Scientist: How does a nanobody grip a helical surface where exposed aromatic rings and leucines lie among acids and arginines? It has to cover the greasy patches while giving the nearby charges either partners or water. The target is a bacterial four helix bundle protein.

Its sequence is: MGRTRQRRPHWRFEDLEIWNKAADLAVKFHRIAERLDRRRLYRYAEQLRAAGLSISNNIAEGSGSIHKQEFIQFLNITRRSLFEDAWMLLVLERLGLLESTEVDELLWDCDEESRKITSFSRKL

The starting nanobody is: EVQLVESGGGLVQPGGSLTLSCAASGSTISGAIVAWYRQAPGKKRELVAGINSSDITVYMDSVKGRFTISRDNAKNSVYLQMNSLRAEDTAVYYCAALLRRDGRAYRYWGQGTLVTVSS

Computed backbone of the complex, before any changes:
């Protein structure tokens, strides 16, 4: 059902490439979680949803910081969490719950996001 | 042709140490995501440690604090330092590298190196 959206406030993080990439990753993680739900693997599904959302949430929260050193701290935490979240994809692959080609592409997506966060942080 | 060659396996007493290496040829490892896996007889291959292109590392819980993964780009190699070895660490250890070529991700595997921890 199409509907006309009303104009809404624009948030600073919406302009950030790193936030938009993180949001895209969260959607991808959510789609996988939906498949896991169909297999009644609810614990894994919820863990994956949380992992996906945490990256974009941390970037958005950090972007609201008054001081850039606070933003940099959020970004450092985000980079580490991103690889730990990607590690979960490898575990799911080992369990036979994800295909290797899908995992490989997602691992690379996570690595590219980590690189972009690093580059963005250095420019602050 | 991309090749990964593991080395450094052997027989070691419990509590001992070994350094495994994974030497790459046919591509640079500097931009790769690399992981060590292990497979004990009759068991499924399990993920041990990983390192991404920015040298961020992760470990399985049972090896945290004992194993260290690292990369040396000058030698085009990745290492697994294994300390405080236990009998349950006995396995064939494999390295795997995820590389991007022509916009696609490819995973490459080494042949494996045997680690035996005698009790």
């Amino acid at each position: 059902m199409g509907r006309t959206r009303q104009r809404r406030p624009h948030w600073r993080f919406e302009d950030l490439e790193i936030w938009n990439k993180a949001a895209d990753l969260a959607v991808k993680f959510h789609r996988i979680a939906e498949r896991l739900d169909r297999r009644r693997l609810y614990r894994y599904a919820e863990q994956l949803r949380a992992a996906g959302l945490s990256i974009s949430n941390n970037i958005a929260e950090g972007s609201g910081s008054i001081h850039k050193q606070e933003f940099i701290q959020f970004l450092n935490i985000t980079r580490r969490s991103l690889f730990e979240d990607a590690w979960m994809l490898l575990v799911l692959e080992r369990l036979g719950l994800l295909e290797s080609t899908e995992v490989d592409e997602l691992l690379w997506d996570c690595d590219e996001e980590s690189r972009k966060i690093t580059s963005f942080s250095r420019k602050l | 042709e991309v090749q990964l060659v593991e080395s450094g396996g052997g027989l070691v007493q419990p509590g001992g140490s070994l350094t495994l290496s994974c030497a790459a040829s046919g591509s640079t490892i500097s931009g790769a995501i690399v992981a060590w896996y292990r497979q004990a007889p009759g068991k499924k291959r399990e993920l041990v440690a990983g390192i991404n292109s920015s040298d961020i590392t992760v470990y399985m819980d049972s090896v945290k604090g004992r194993f260290t993964i690292s990369r040396d780009n000058a030698k085009n190699s990745v290492y697994l330092q294994m300390n405080s070895l236990r009998a349950e660490d006995t396995a064939v250890y494999y390295c795997a590298a995820l590389l991007r070529r022509d916009g696609r991700a490819y995973r490459y595997w080494g042949q494996g190196t045997l680690v035996t921890v005698s009790s």

Colleague: Every structure and outcome here is computed, and none comes from a binding measurement. Numbering runs sequentially along each chain, without an antibody scheme. At the start, the binder's CDR1 and CDR2 loops sit around target Phe83 and Asp111, its CDR3 meets target Asp104, Glu105 and Trp108, and its framework Leu47 covers target Trp87 and Leu90. Each mutant is compared with the incumbent, the best design so far.

Scientist: Is Ile56→Leu, in CDR2, bad news for binding?

Colleague: Yes, the prediction is bad news. Ile56 rests against target Arg79, Arg80 and Phe83, whereas the leucine mutant cannot be placed reliably. The two side chains are the same size, so isoleucine's branch close to the backbone may fit this spot better.

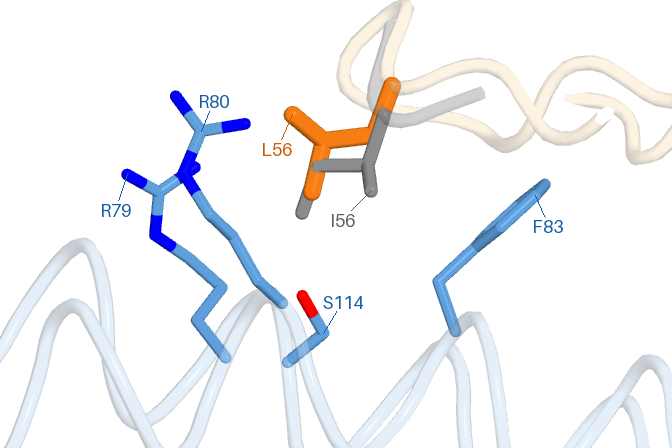
Ile56→Leu is shown with the old side chain in gray, the new one in orange, and target Arg79, Arg80, Phe83 and Ser114 in blue. The close-ups each come from a single predicted structure, whose polar contacts are dashed; a bond that most other predictions lack is treated as absent in the text.

Scientist: Does Arg100→Met, in CDR3, reduce affinity?

Colleague: Yes, predicted affinity decreases. Arg100 forms a salt bridge with target Glu105 and lies against target Trp108. The mutant has no dependable pose, but methionine offers a long chain without the charge, so the missing salt bridge is a likely cause.

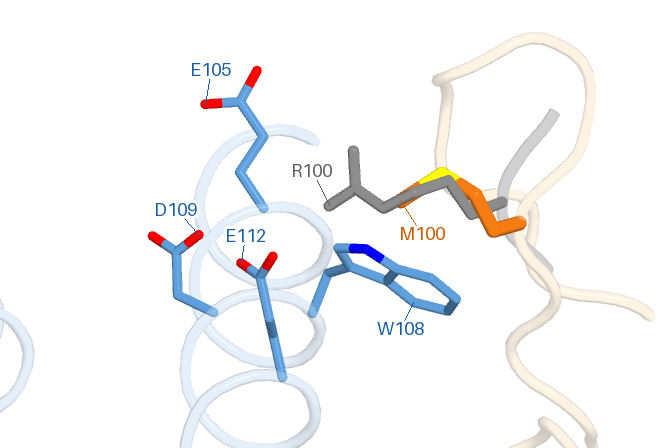
Arg100→Met is shown with target Glu105, Trp108, Asp109 and Glu112.

Scientist: Compare Gly31→Asp + Tyr59→Val + Arg100→Leu with the incumbent: which binds more tightly?

Colleague: The incumbent is predicted to. Its Gly31, in CDR1, hydrogen-bonds through the backbone to target Arg115, and its Tyr59, in CDR2, grazes target Trp87. The mutant's contacts are uncertain. Leucine cannot replace arginine's salt bridge to target Glu105, but any of the three mutations could contribute.

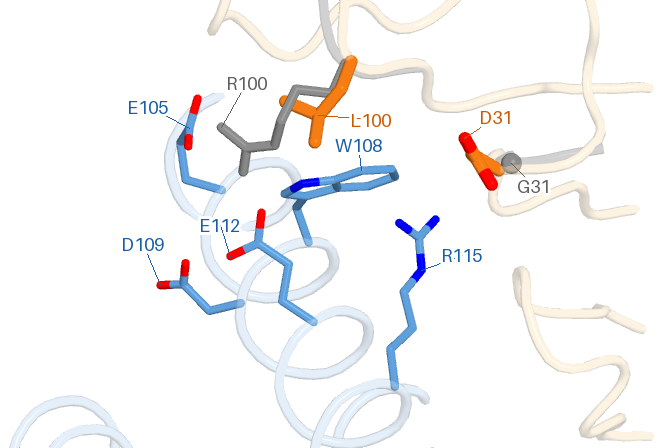
Arg100→Leu and Gly31→Asp are laid onto the earlier design's pose, with target Glu105, Trp108 and Arg115.

Scientist: I'm deciding whether to order Arg100→Trp. Does it bind better or worse than the incumbent?

Colleague: Worse; predicted binding drops, and no clear pose emerges. Tryptophan could in principle stack against target Trp108, but it cannot pair charges with target Glu105 as arginine does. A larger packing surface apparently does not make up for that.

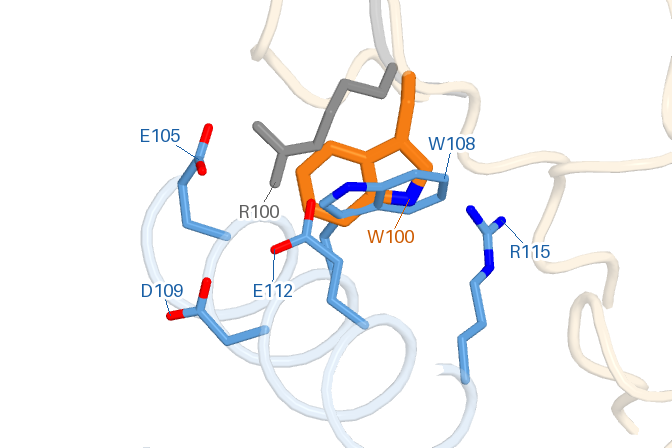
Arg100→Trp is laid onto the earlier design's pose, with target Glu105, Trp108, Asp109 and Glu112.

Scientist: Is Tyr106→Arg, in CDR3, bad news for binding?

Colleague: No, the prediction is good news, and this mutant becomes the incumbent. The tyrosine has no steady target contact, and the arginine only brushes target Asp104. Its binder neighbours gain more: Ala105 now rests against target Glu105, and Arg107 adds a backbone hydrogen bond to target Asp104. The positive charge may help settle the loop against this acidic stretch.

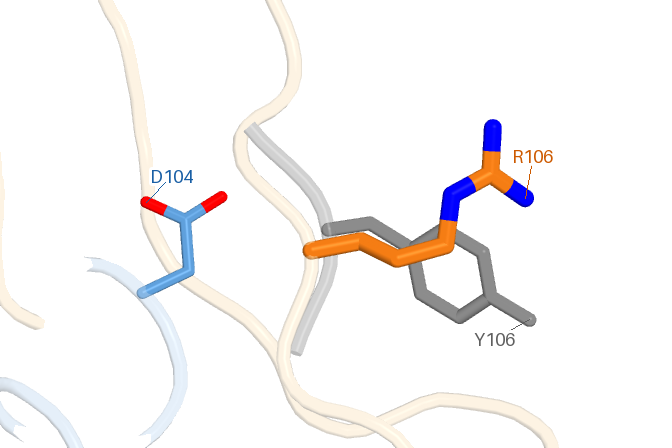
Tyr106→Arg is shown with target Asp104.

Scientist: Does Gly50→Phe, in CDR2, reduce affinity?

Colleague: Yes, modelled affinity falls. Gly50 makes only glancing contact with target Phe83 and Trp87, and the mutant has no convincing placement. There may be too little room for another ring, even beside aromatic partners.

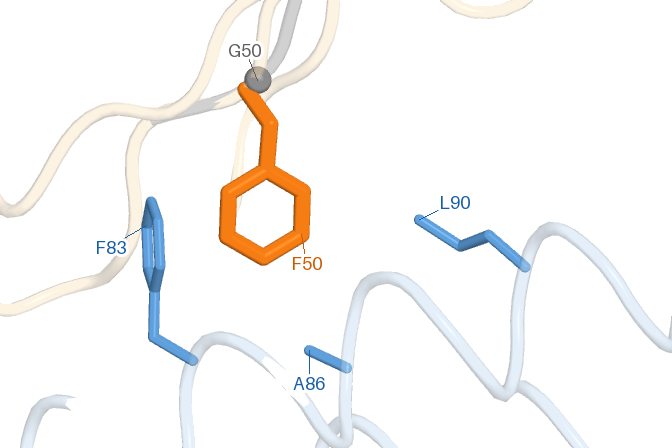
Gly50→Phe is shown with target Phe83, Ala86 and Leu90.

Scientist: Which binds more tightly, the CDR2 mutant Ser53→Asp or the incumbent?

Colleague: The incumbent, by a wide predicted margin. Ser53 hydrogen-bonds to target Asp111 through both backbone and side chain, and it also bonds to and rests against target Arg115. The mutant's pose is unresolved, but aspartate would put a negative charge beside that target acid, so repulsion is plausible.

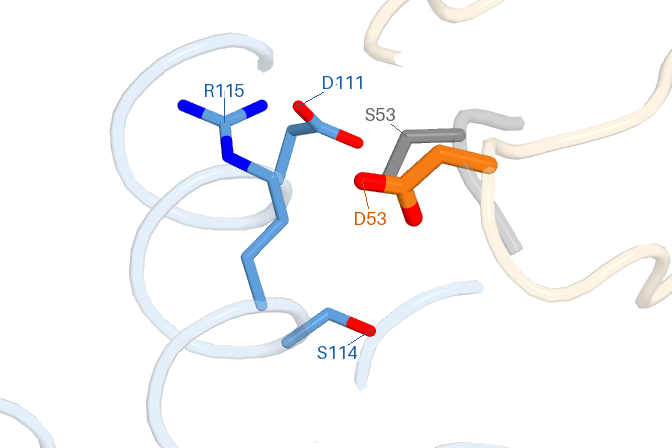
Ser53→Asp is shown with target Asp111, Ser114 and Arg115.

Scientist: If I order Ser53→Gly, should I expect better or worse binding?

Colleague: Neither; predicted binding is about the same, so serine stays. Glycine loses the side-chain contacts but keeps the backbone hydrogen bond to target Asp111, while binder Ser54 gains a hydrogen bond to target Thr118. The hydroxyl seems dispensable, which suggests that aspartate's penalty comes from the charge or bulk it adds.

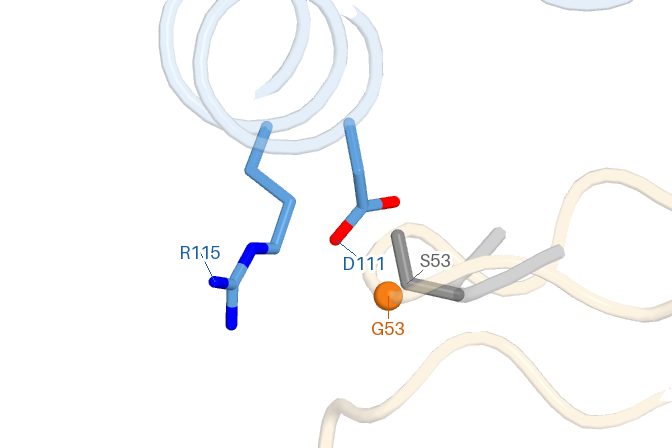
Ser53→Gly is shown with target Asp111 and Arg115.

Scientist: Is Ala105→Tyr, in CDR3, bad news for binding?

Colleague: Yes, very bad news in the prediction. Ala105 nestles against target Asp104, Glu105 and Trp108, with a backbone hydrogen bond to that glutamate. The mutant finds no reliable fit. A space that suits a methyl group probably cannot take a phenol ring without displacing the loop.

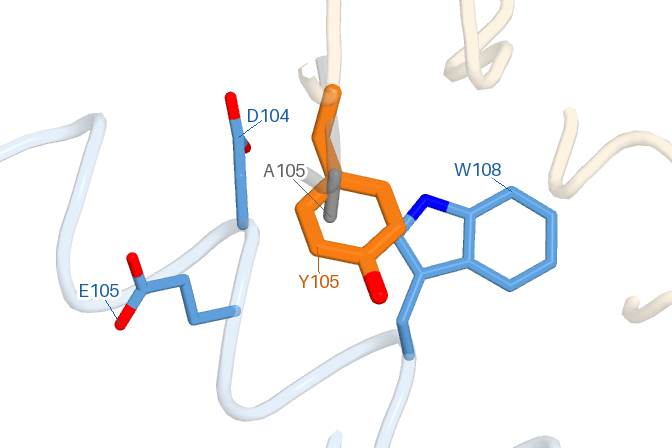
Ala105→Tyr is shown with target Asp104, Glu105 and Trp108.

Scientist: Does Ile33→Met, in CDR1, reduce affinity?

Colleague: No, predicted affinity increases, and Met33 joins Arg106 in the incumbent. Isoleucine contacts target Leu107 and Asp111, whereas methionine contacts target Phe83 and Asp111. Binder Arg107 picks up packing against target Leu107, although binder Gly31 loses its backbone hydrogen bond to target Arg115. The longer, flexible chain may help by reaching the aromatic ring, a common partner for methionine.

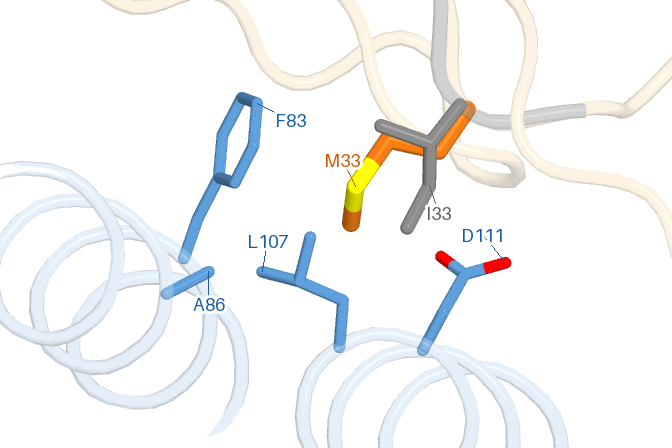
Ile33→Met is shown with target Phe83, Ala86, Leu107 and Asp111.

Scientist: Compare Asn52→His, in CDR2, with the incumbent: which binds more tightly?

Colleague: The incumbent is predicted to bind far more tightly. Asn52 sits against target Phe83, and the histidine mutant gives no trustworthy pose. Its larger ring may crowd the spot, but that contact alone does not explain so large a drop.

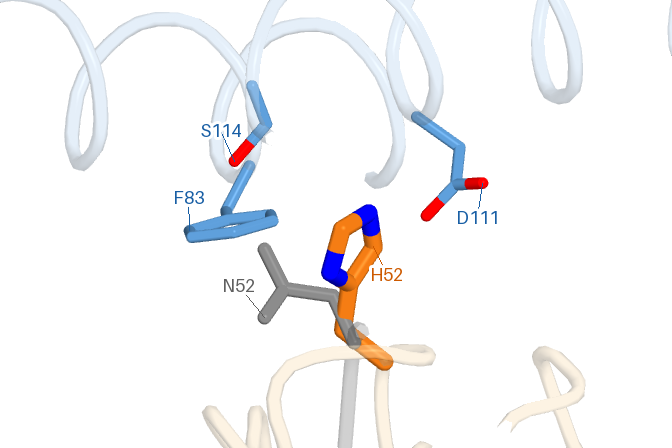
Asn52→His is shown with target Phe83, Asp111 and Ser114.

Scientist: Suppose I order Asn52→Ser + Val58→Thr + Arg100→Glu. Is binding better or worse?

Colleague: Much worse; predicted binding drops sharply and the pose becomes uncertain. In the incumbent's CDR2, Asn52 touches target Phe83, and Val58 touches target Phe83 and Trp87. Glutamate in place of Arg100 would turn the salt bridge with target Glu105 into a meeting of like charges. That is a reasonable suspect, though its effect cannot be separated from the other two.

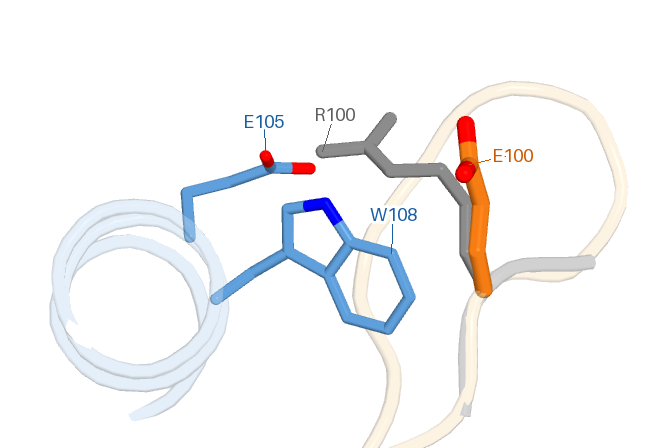
Arg100→Glu is laid onto the earlier design's pose, with target Glu105 and Trp108.

Scientist: Is Val58→Trp bad news for binding?

Colleague: No, it is predicted to be good news, and Trp58 enters the incumbent. Like valine, it lies against target Phe83 and Trp87, and binder Ile56 regains contact with target Arg80. The broad indole may cover the two aromatic rings more fully.

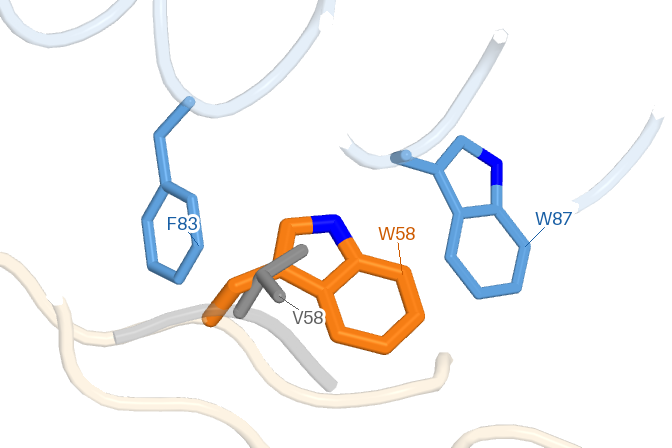
Val58→Trp is shown with target Phe83 and Trp87.

Scientist: Does Ser54→Ala + Trp58→Asn + Asp102→Gly reduce affinity?

Colleague: No, computed affinity rises, and all three are carried forward. In CDR2, Ala54 gives up serine's hydrogen bonds to target Ser114 and Thr118 and only skims them, while Asn58 keeps tryptophan's partners, target Phe83 and Trp87. Position 102, in CDR3, has no steady target contact either way. Binder Met33 gains packing against target Leu107, and binder Arg107 loses packing against target Asp104. These contacts do not readily explain the gain, but a large ring at 58 appears unnecessary in this combination.

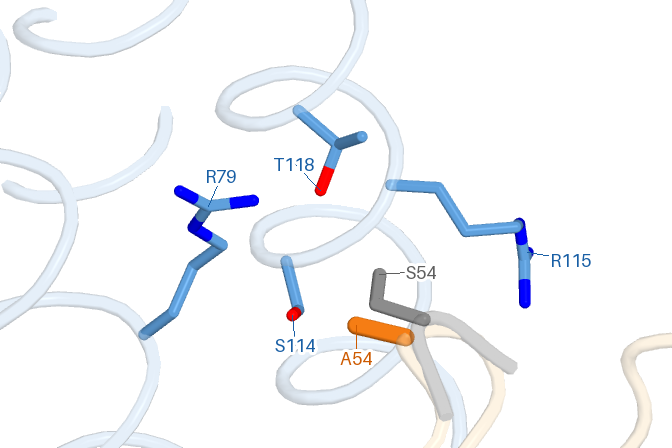
Ser54→Ala is shown with target Arg79, Ser114, Arg115 and Thr118.

Scientist: Which binds more tightly, the reversion Gly102→Asp or the incumbent?

Colleague: Neither; they look equivalent in the prediction, so glycine stays. Neither residue holds a steady contact with the target. This suggests that the preceding gain comes from binder position 54, position 58 or both.

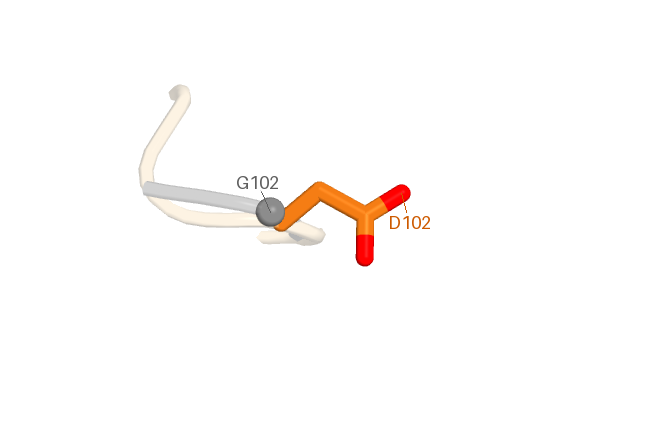
Gly102→Asp is shown with no target residue close enough to be drawn.

Scientist: Which design ranks best overall?

Colleague: The one carrying Ile33→Met + Ser54→Ala + Val58→Asn + Asp102→Gly + Tyr106→Arg. It is predicted to bind far better than the start, and its interface is modelled with confidence.

Its sequence is: EVQLVESGGGLVQPGGSLTLSCAASGSTISGAMVAWYRQAPGKKRELVAGINSADITNYMDSVKGRFTISRDNAKNSVYLQMNSLRAEDTAVYYCAALLRRGGRARRYWGQGTLVTVSS

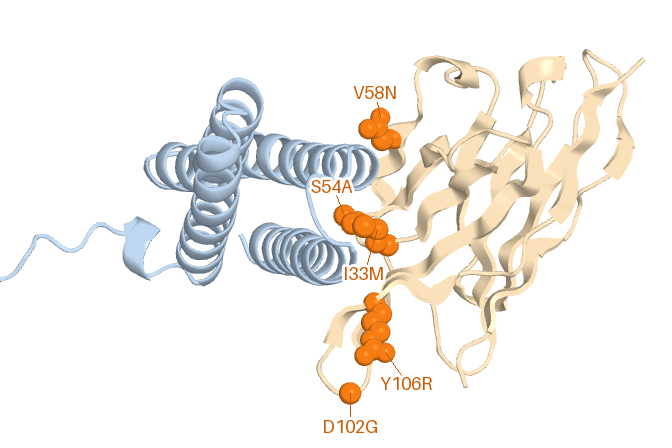
The whole final complex is shown with the target in pale blue, the binder in pale orange, and side chains that differ from the start as orange spheres.

Scientist: So what does this target want from a binder?

Colleague: The predictions favor nonpolar cover for its hydrophobic patches. Binder Met33 and Ile56 meet target Phe83, binder Leu47 covers target Trp87 and Leu90, and binder Leu98 covers target Leu107 and Trp108. Asparagines at binder positions 52 and 58 also lie against target Phe83, and 58 accepts tryptophan too.

Around that core, they favor complementary charges. Binder Arg100 pairs with target Glu105, binder Arg107 with target Glu93 and Asp104, and binder Glu46 with target Arg94, while another arginine at binder position 106 helps beside the acidic stretch. They also favor small residues where the chains come close: glycine at binder position 50, serine or glycine at 53 with its backbone bonded to target Asp111, and alanine at 105.

On the binder, they argue against bulky rings at 50 and 105, histidine at 52, aspartate at 53, leucine at 56, and giving up the positive charge at 100.